A minibinder against a Streptomyces pyridoxamine 5'-phosphate oxidase

We start with a helical minibinder of 90 residues, which rests mainly its second, third and fifth helices against pyridoxamine 5'-phosphate oxidase from an unclassified Streptomyces. Every structure and outcome here is a computed prediction, and none comes from an assay.

The target sequence, possibly one domain of the enzyme: MNEFLSQPLVARLATNGPEVRPVWFIWEDGAFWWLTGSYSRLEQLLTEDSRVALVIDTCDLSAGAVFSVTCQGVAEVVPLDRAKAVRKLTRYLGPEDLWPVRFSAPLDDPATKMVRFAPDRPPRLHDRSW

The starting design: HFDKEKQQLIKILRKLVKELHEKFKKYNPGVPTKLHKVLLKEENFADHYNGFSNEEIEDQIEEVKEVLENGTPEEVTDLFNDIMEAMVGQ

Structure prediction before any mutation:
Amino acid sequence: MNEFLSQPLVARLATNGPEVRPVWFIWEDGAFWWLTGSYSRLEQLLTEDSRVALVIDTCDLSAGAVFSVTCQGVAEVVPLDRAKAVRKLTRYLGPEDLWPVRFSAPLDDPATKMVRFAPDRPPRLHDRSW
Amino acid sequence: HFDKEKQQLIKILRKLVKELHEKFKKYNPGVPTKLHKVLLKEENFADHYNGFSNEEIEDQIEEVKEVLENGTPEEVTDLFNDIMEAMVGQ
Repeated sequence: MNEFLSQPLVARLATNGPEVRPVWFIWEDGAFWWLTGSYSRLEQLLTEDSRVALVIDTCDLSAGAVFSVTCQGVAEVVPLDRAKAVRKLTRYLGPEDLWPVRFSAPLDDPATKMVRFAPDRPPRLHDRSW
Repeated sequence: HFDKEKQQLIKILRKLVKELHEKFKKYNPGVPTKLHKVLLKEENFADHYNGFSNEEIEDQIEEVKEVLENGTPEEVTDLFNDIMEAMVGQ
């Protein structure tokens, strides 16, 4: 599980609306973490209804490898943890000094926060490979 | 390699998105705008849209024009947020 969720994967986050958006995430401390801020309606949506679902999947047809994780529960908006945000973005973009400004600028904006999502049950890796 | 057609399209789109931003601010006066202004700087805007095809940029130009002309406050707000969120790469 931790090895799968340590990869730079894209999660599909579902919120009540319904709305679905792709998010980059970090899995730490028994929770998924991602960013929100003045560029997104996510904080408002979670204030109205904090219930979410999340799916992460990989599909490598050349290897016949198909894996998925599906989770649901309650998400909360929390203050930005800059060190955690840097760890998250480094996994996707590499060293911080190489990031385009559009990725680094949110970390310096006072309106930027994190979303913490601890699933109702421990995540399960579904192996559908052949 | 420099693509003159793409850079002209990005310049047109940026002007339109800046107009969309002015309407967004009118409809959403409590939302902080410091990050929006950074993302709308020419260099940062181009960094994002240089990865698009010319057809995709043209399509977004038409989408923004339609919303500027005929969009409700909600449609303006949603489109501007969608564009800003895509630029941040969440």

From helix 2, the binder's L35 lies against the target's Y39, A105, P106 and D109, while H36 hydrogen-bonds to the backbone of target S38. The target's R102 forms a salt bridge with D47 of helix 3 and is flanked by binder L39 and H48. Along helix 5, D78 and N81 meet target R41, E85 pairs with target R21, and M84 and V88 rest on target Y39.

Each step mutates the binder and is compared with the best design so far, which we call the parent.

We begin with L35I/A86P, which is predicted to be severely damaging. No reliable bound structure emerges, so there are no new contacts to inspect. Isoleucine branches closer to the backbone than leucine and may fit poorly beside target Y39 and P106, while proline may disrupt helix 5. Either could be responsible.

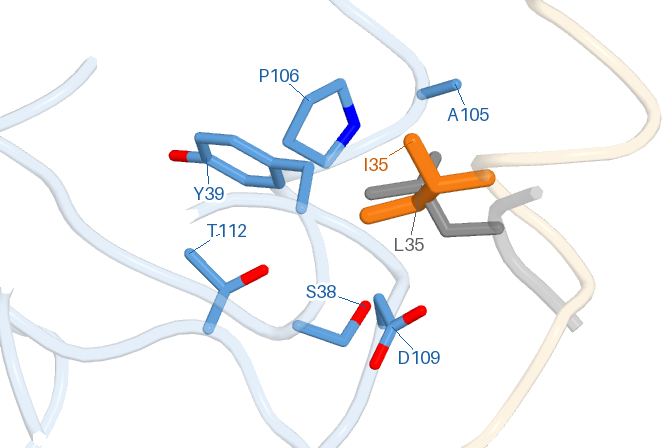
L35I near target Y39, A105, P106 and D109, with the old side chain gray, the new one orange and target residues blue. The close-ups each come from a single predicted structure, whose polar contacts are dashed; some don't hold up in repeat predictions, and the text doesn't count them.

Next comes D47W/N81Y, which is predicted to be tolerated, with no real gain or loss. Tryptophan trades the salt bridge to target R102 for packing against it and P100, and binder H48 loses its contact there. Tyrosine reaches target Y39 and S40 as well as R41, which asparagine already touched. A gain and a loss may be cancelling. The starting design remains the parent.

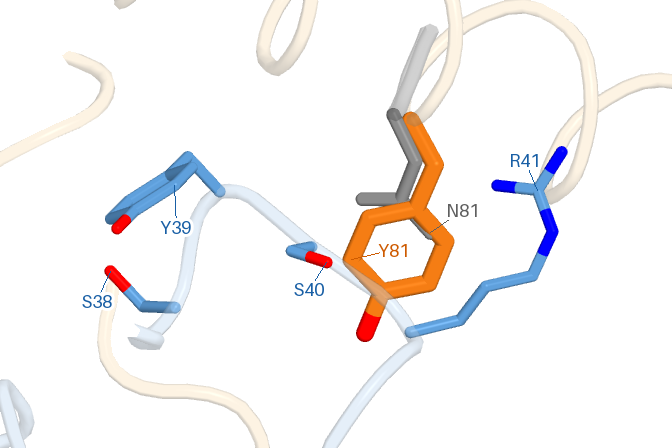
N81Y beside target S38, Y39, S40 and R41.

P32I/G89P, both in binder loops, is disfavored by the calculation. Isoleucine only grazes target S38 and A111, as proline did. The new proline at 89 settles against target W24 and F103, and binder Q90 gains hydrogen bonds. These added contacts do not explain the decline, though altered loop flexibility might.

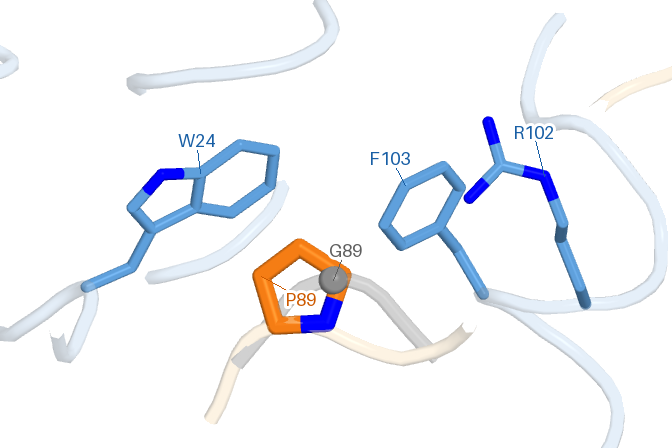
G89P beside target W24, R102 and F103.

With L35M/D47V, the design is expected to be a much weaker binder. The model cannot place it with confidence. Valine cannot pair with target R102 as aspartate did, and a longer, more flexible methionine replaces the leucine beside target Y39, so two parts of the interface change at once.

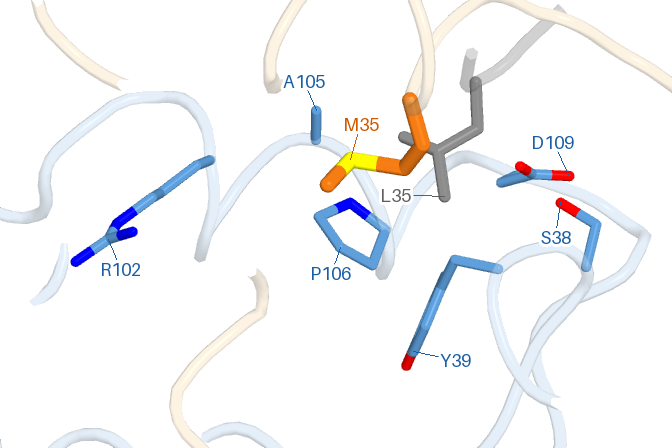
L35M near target Y39, A105, P106 and D109.

Now take N81Y/E85K, both on helix 5, which is predicted to be advantageous. Tyrosine again extends across target Y39, S40 and R41, a stretch well suited to a broad ring with a polar tip. Lysine keeps the packing on target Y39 and S40, but gives up glutamate's salt bridge and hydrogen bond and puts a positive charge near target R21. Tyrosine is thus the likelier source of the gain, although it is not tested alone. This design becomes the parent.

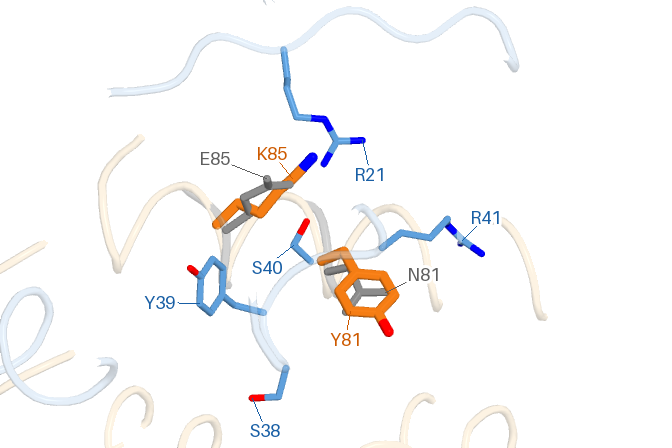
E85K and N81Y beside target R21, Y39, S40 and R41.

The calculation strongly disfavors L35M/V38W/Y81D/M84Y. It finds no dependable binding arrangement. In the parent, binder L35, Y81 and M84 all touch target Y39, so much of that ring's surroundings is rebuilt. Tryptophan also adds bulk where the binder's V38 just brushed target V101 and A105.

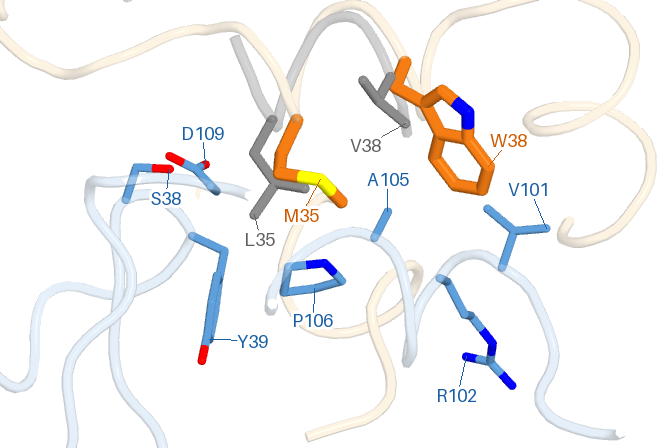
L35M and V38W near target Y39, V101, A105, P106 and D109.

L35H/K85F is expected to give a far weaker binder. Histidine still lies against target Y39, A105 and P106, but loses leucine's contact with D109, including a backbone hydrogen bond. Binder V88 also comes away from target P106. Phenylalanine removes the like-charge pairing and packs on target R21, P22 and Y39. One plausible reading is that a polar ring suits this largely nonpolar patch less well than leucine does.

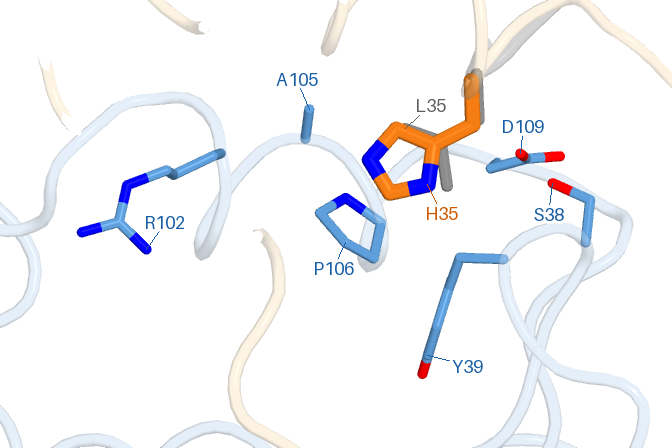
L35H beside target Y39, A105, P106 and D109.

We turn to V31I/L35Y/Y81R/A86Q, which is predicted to be heavily damaging. There is no trustworthy complex to examine. Arginine at 81 would bring a positive charge toward target R41, and tyrosine at 35 needs more room than leucine, but we cannot separate these effects from those of the other mutations.

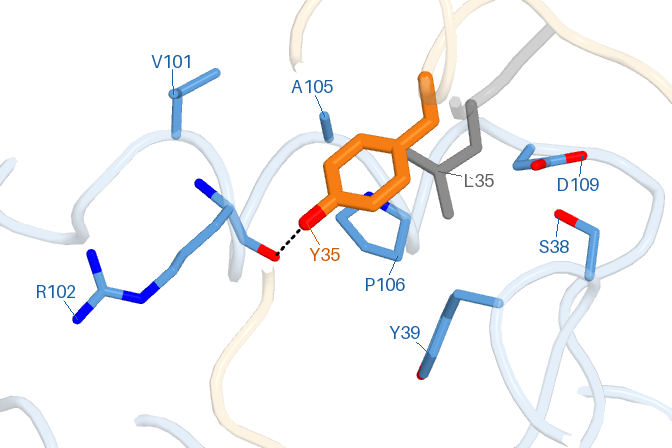
L35Y near target Y39, R102, A105, P106 and D109.

H36Y/Y81S is sharply disfavored by the calculation. The new tyrosine at 36 still hydrogen-bonds to target S38. Serine, however, hardly reaches target Y39 and leaves S40 and R41 behind. Binder M84 also loses target Y39, and the loop residues V31 and P32 lose their packing. The small side chain at 81 may leave this region poorly supported.

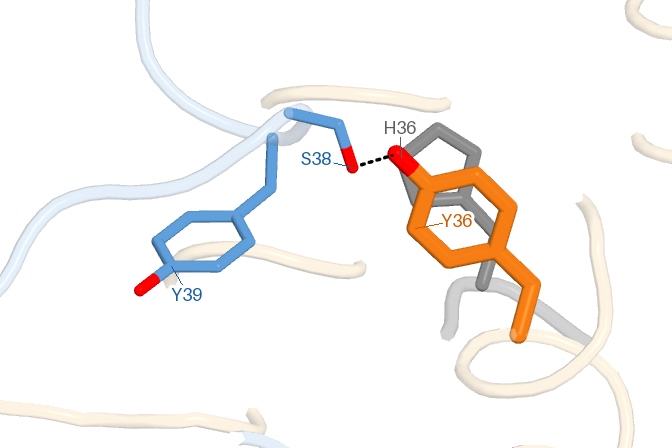
H36Y beside target S38 and Y39.

E55Q/K85E/A86S/G89N is expected to make a stronger binder. Glutamate returns to 85, restoring the salt bridge with target R21 and the hydrogen bond to S40, now with Y81 alongside. Asparagine at 89 packs against target W24 and F103, where glycine only skimmed F103. Q55 has no lasting target contact, and S86, like alanine, scarcely meets target R102. Positions 85 and 89 offer the most plausible explanation, though neither is isolated. We carry all four mutations into the new parent.

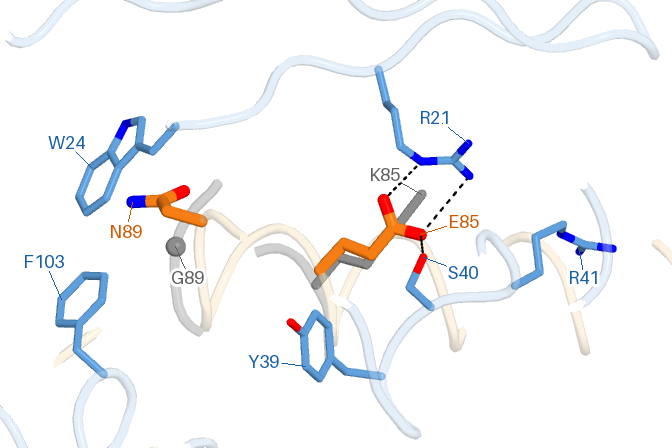
K85E and G89N among target R21, W24, Y39, S40, R41 and F103.

For P32A/L35Y/T77D/E85L, the prediction is a much weaker binder. Leucine at 85 keeps the packing but cannot make glutamate's polar bonds. Tyrosine at 35 gains a hydrogen bond to the backbone of target R102 but loses D109, and binder V88 again leaves target P106, suggesting that the ring shifts the local fit. Alanine loosens the loop's contact with target S38 and A111, while position 77 stays peripheral.

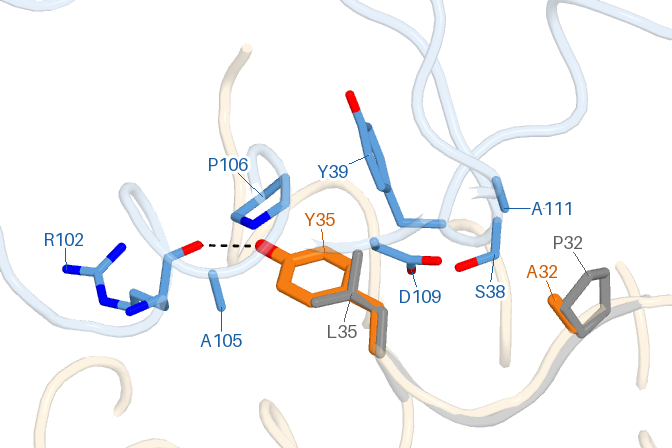
L35Y and P32A near target S38, Y39, R102, P106, D109 and A111.

H48D/Y81Q is predicted to be very damaging. Aspartate might seem a natural partner for target R102, yet it hardly reaches the arginine that histidine packed against. Glutamine keeps tyrosine's neighbors and adds a hydrogen bond to the backbone of target S38, while binder D82 gains a salt bridge to target R41. The contacts alone do not account for so large a drop, though losing the flat surfaces of the rings may matter.

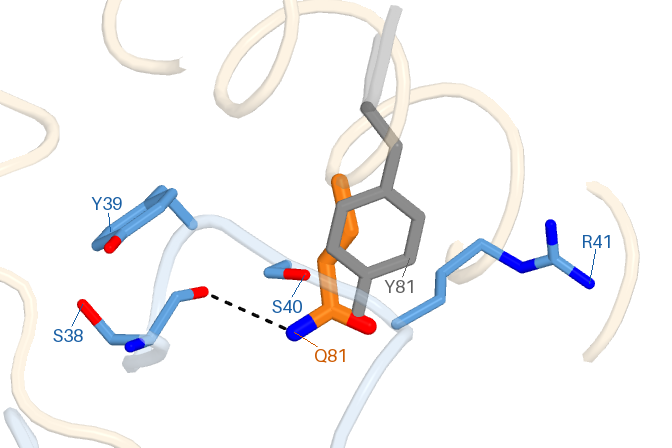
Y81Q beside target S38, Y39, S40 and R41.

The calculation disfavors V31I/D47K. Position 31 remains at the fringe of target S38, whereas lysine at 47 loses the salt bridge and has little contact with target R102. Since tryptophan was tolerated here alongside N81Y, the trouble may be the positive charge facing arginine more than the missing bridge.

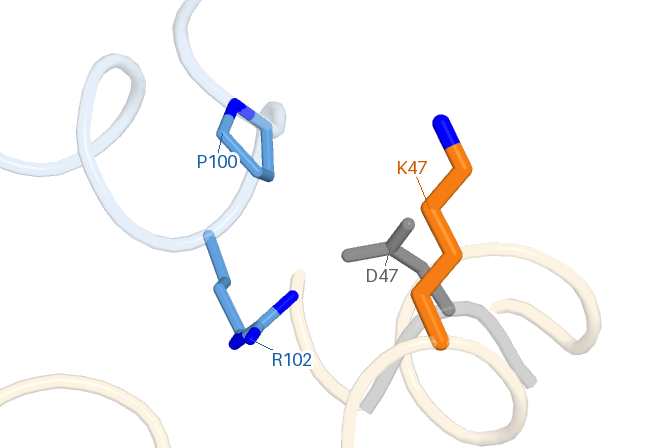
D47K near target P100 and R102.

The conservative pair N44Q/E74D is expected to yield a weaker binder. Glutamine packs on target V101 as asparagine did, and the shorter aspartate loses only a glancing contact with target R41. Elsewhere, binder P32 leaves target A111, while D78 and D82 gain polar bonds to target R41. These mixed changes offer no clear cause.

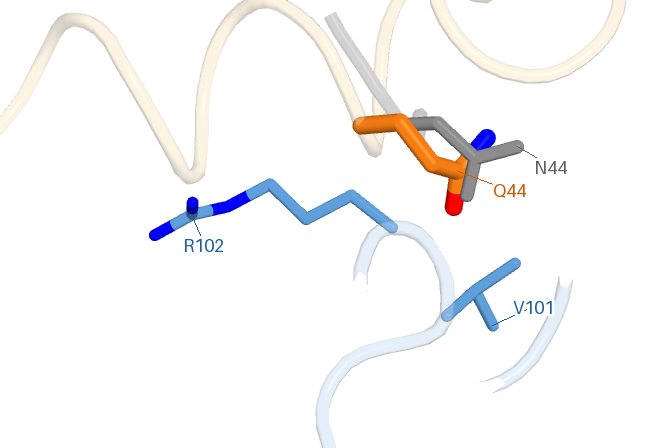
N44Q beside target V101 and R102.

L39F/N44Y/E74Q/Y81H is strongly disfavored by the calculation. The new rings at 39, 44 and 81 keep the same target partners as their predecessors, and Q74 makes no steady contact. But binder H48 loses target R102 and V88 loses target P106, despite new contacts around target R41 and W24. Added bulk at 39 and 44 together may disturb how the helices sit.

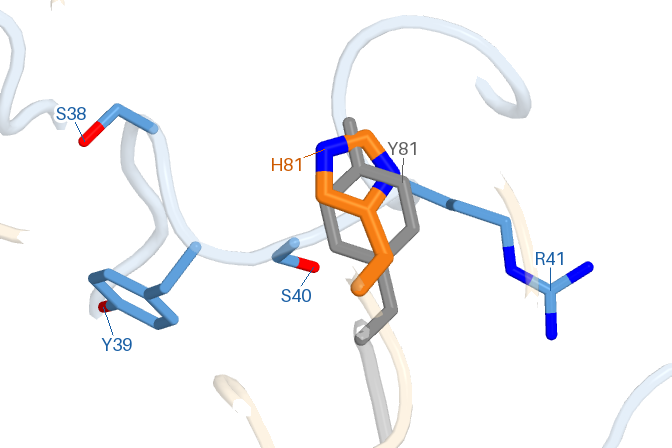
Y81H beside target S38, Y39, S40 and R41.

Now consider L39F/D47S, which is predicted to be tolerated, leaving us about level with the parent. Phenylalanine keeps leucine's contact with target R102 and extends to target Y39 and P106, although binder V88 and P32 lose some packing. Serine replaces the salt bridge to target R102 with a hydrogen bond. So phenylalanine at 39 can be accommodated, at least with this partner. The parent stays.

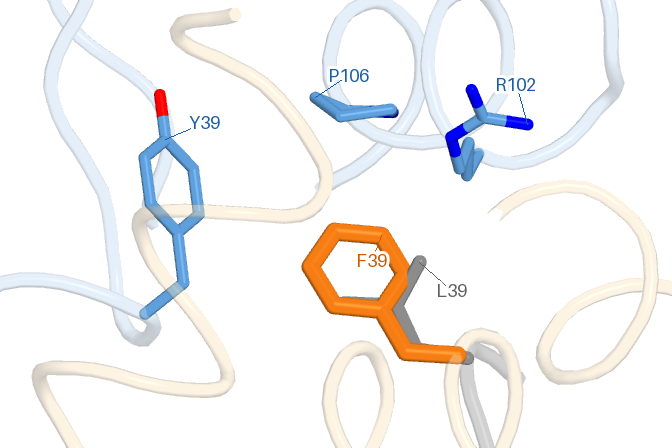
L39F beside target Y39, R102 and P106.

The best design overall is therefore the parent from step ten. It differs from the start by E55Q/N81Y/A86S/G89N, has a confidently modelled interface, and is expected to be a much stronger binder.

Its sequence: HFDKEKQQLIKILRKLVKELHEKFKKYNPGVPTKLHKVLLKEENFADHYNGFSNQEIEDQIEEVKEVLENGTPEEVTDLFYDIMESMVNQ

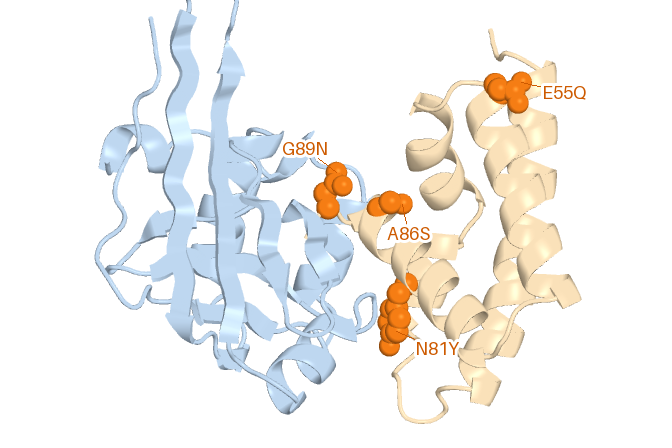
The whole final complex, with the target pale blue, the binder pale orange and side chains that differ from the start as orange spheres.

So what does this target want? The predictions favor a binder that surrounds target Y39, using leucine at 35, tyrosine at 81 and the nonpolar M84 and V88. Every design that replaces L35, whether with isoleucine, methionine, histidine or tyrosine, fares far worse, as does every design that replaces Y81 once it is in place. Those mutations always come with others, so the evidence is a recurring pattern rather than proof.

Around that core, the favored design meets the target's arginines with acids: E85 for R21, D78 for R41 and D47 for R102. Position 47 has some latitude, since designs with tryptophan or serine hold level, and lysine at 85 is workable alongside Y81, although the best design has glutamate. That design also keeps H48 against target R102, H36 bonded to target S38 and N44 against target V101, and places N89 against target W24 and F103.

The predictions argue against substituting L35, shrinking or charging Y81, putting a positive charge at 47, and introducing proline at 86 or 89. They also caution against trusting extra contacts alone, because several designs gain hydrogen bonds or salt bridges and are still expected to bind more weakly.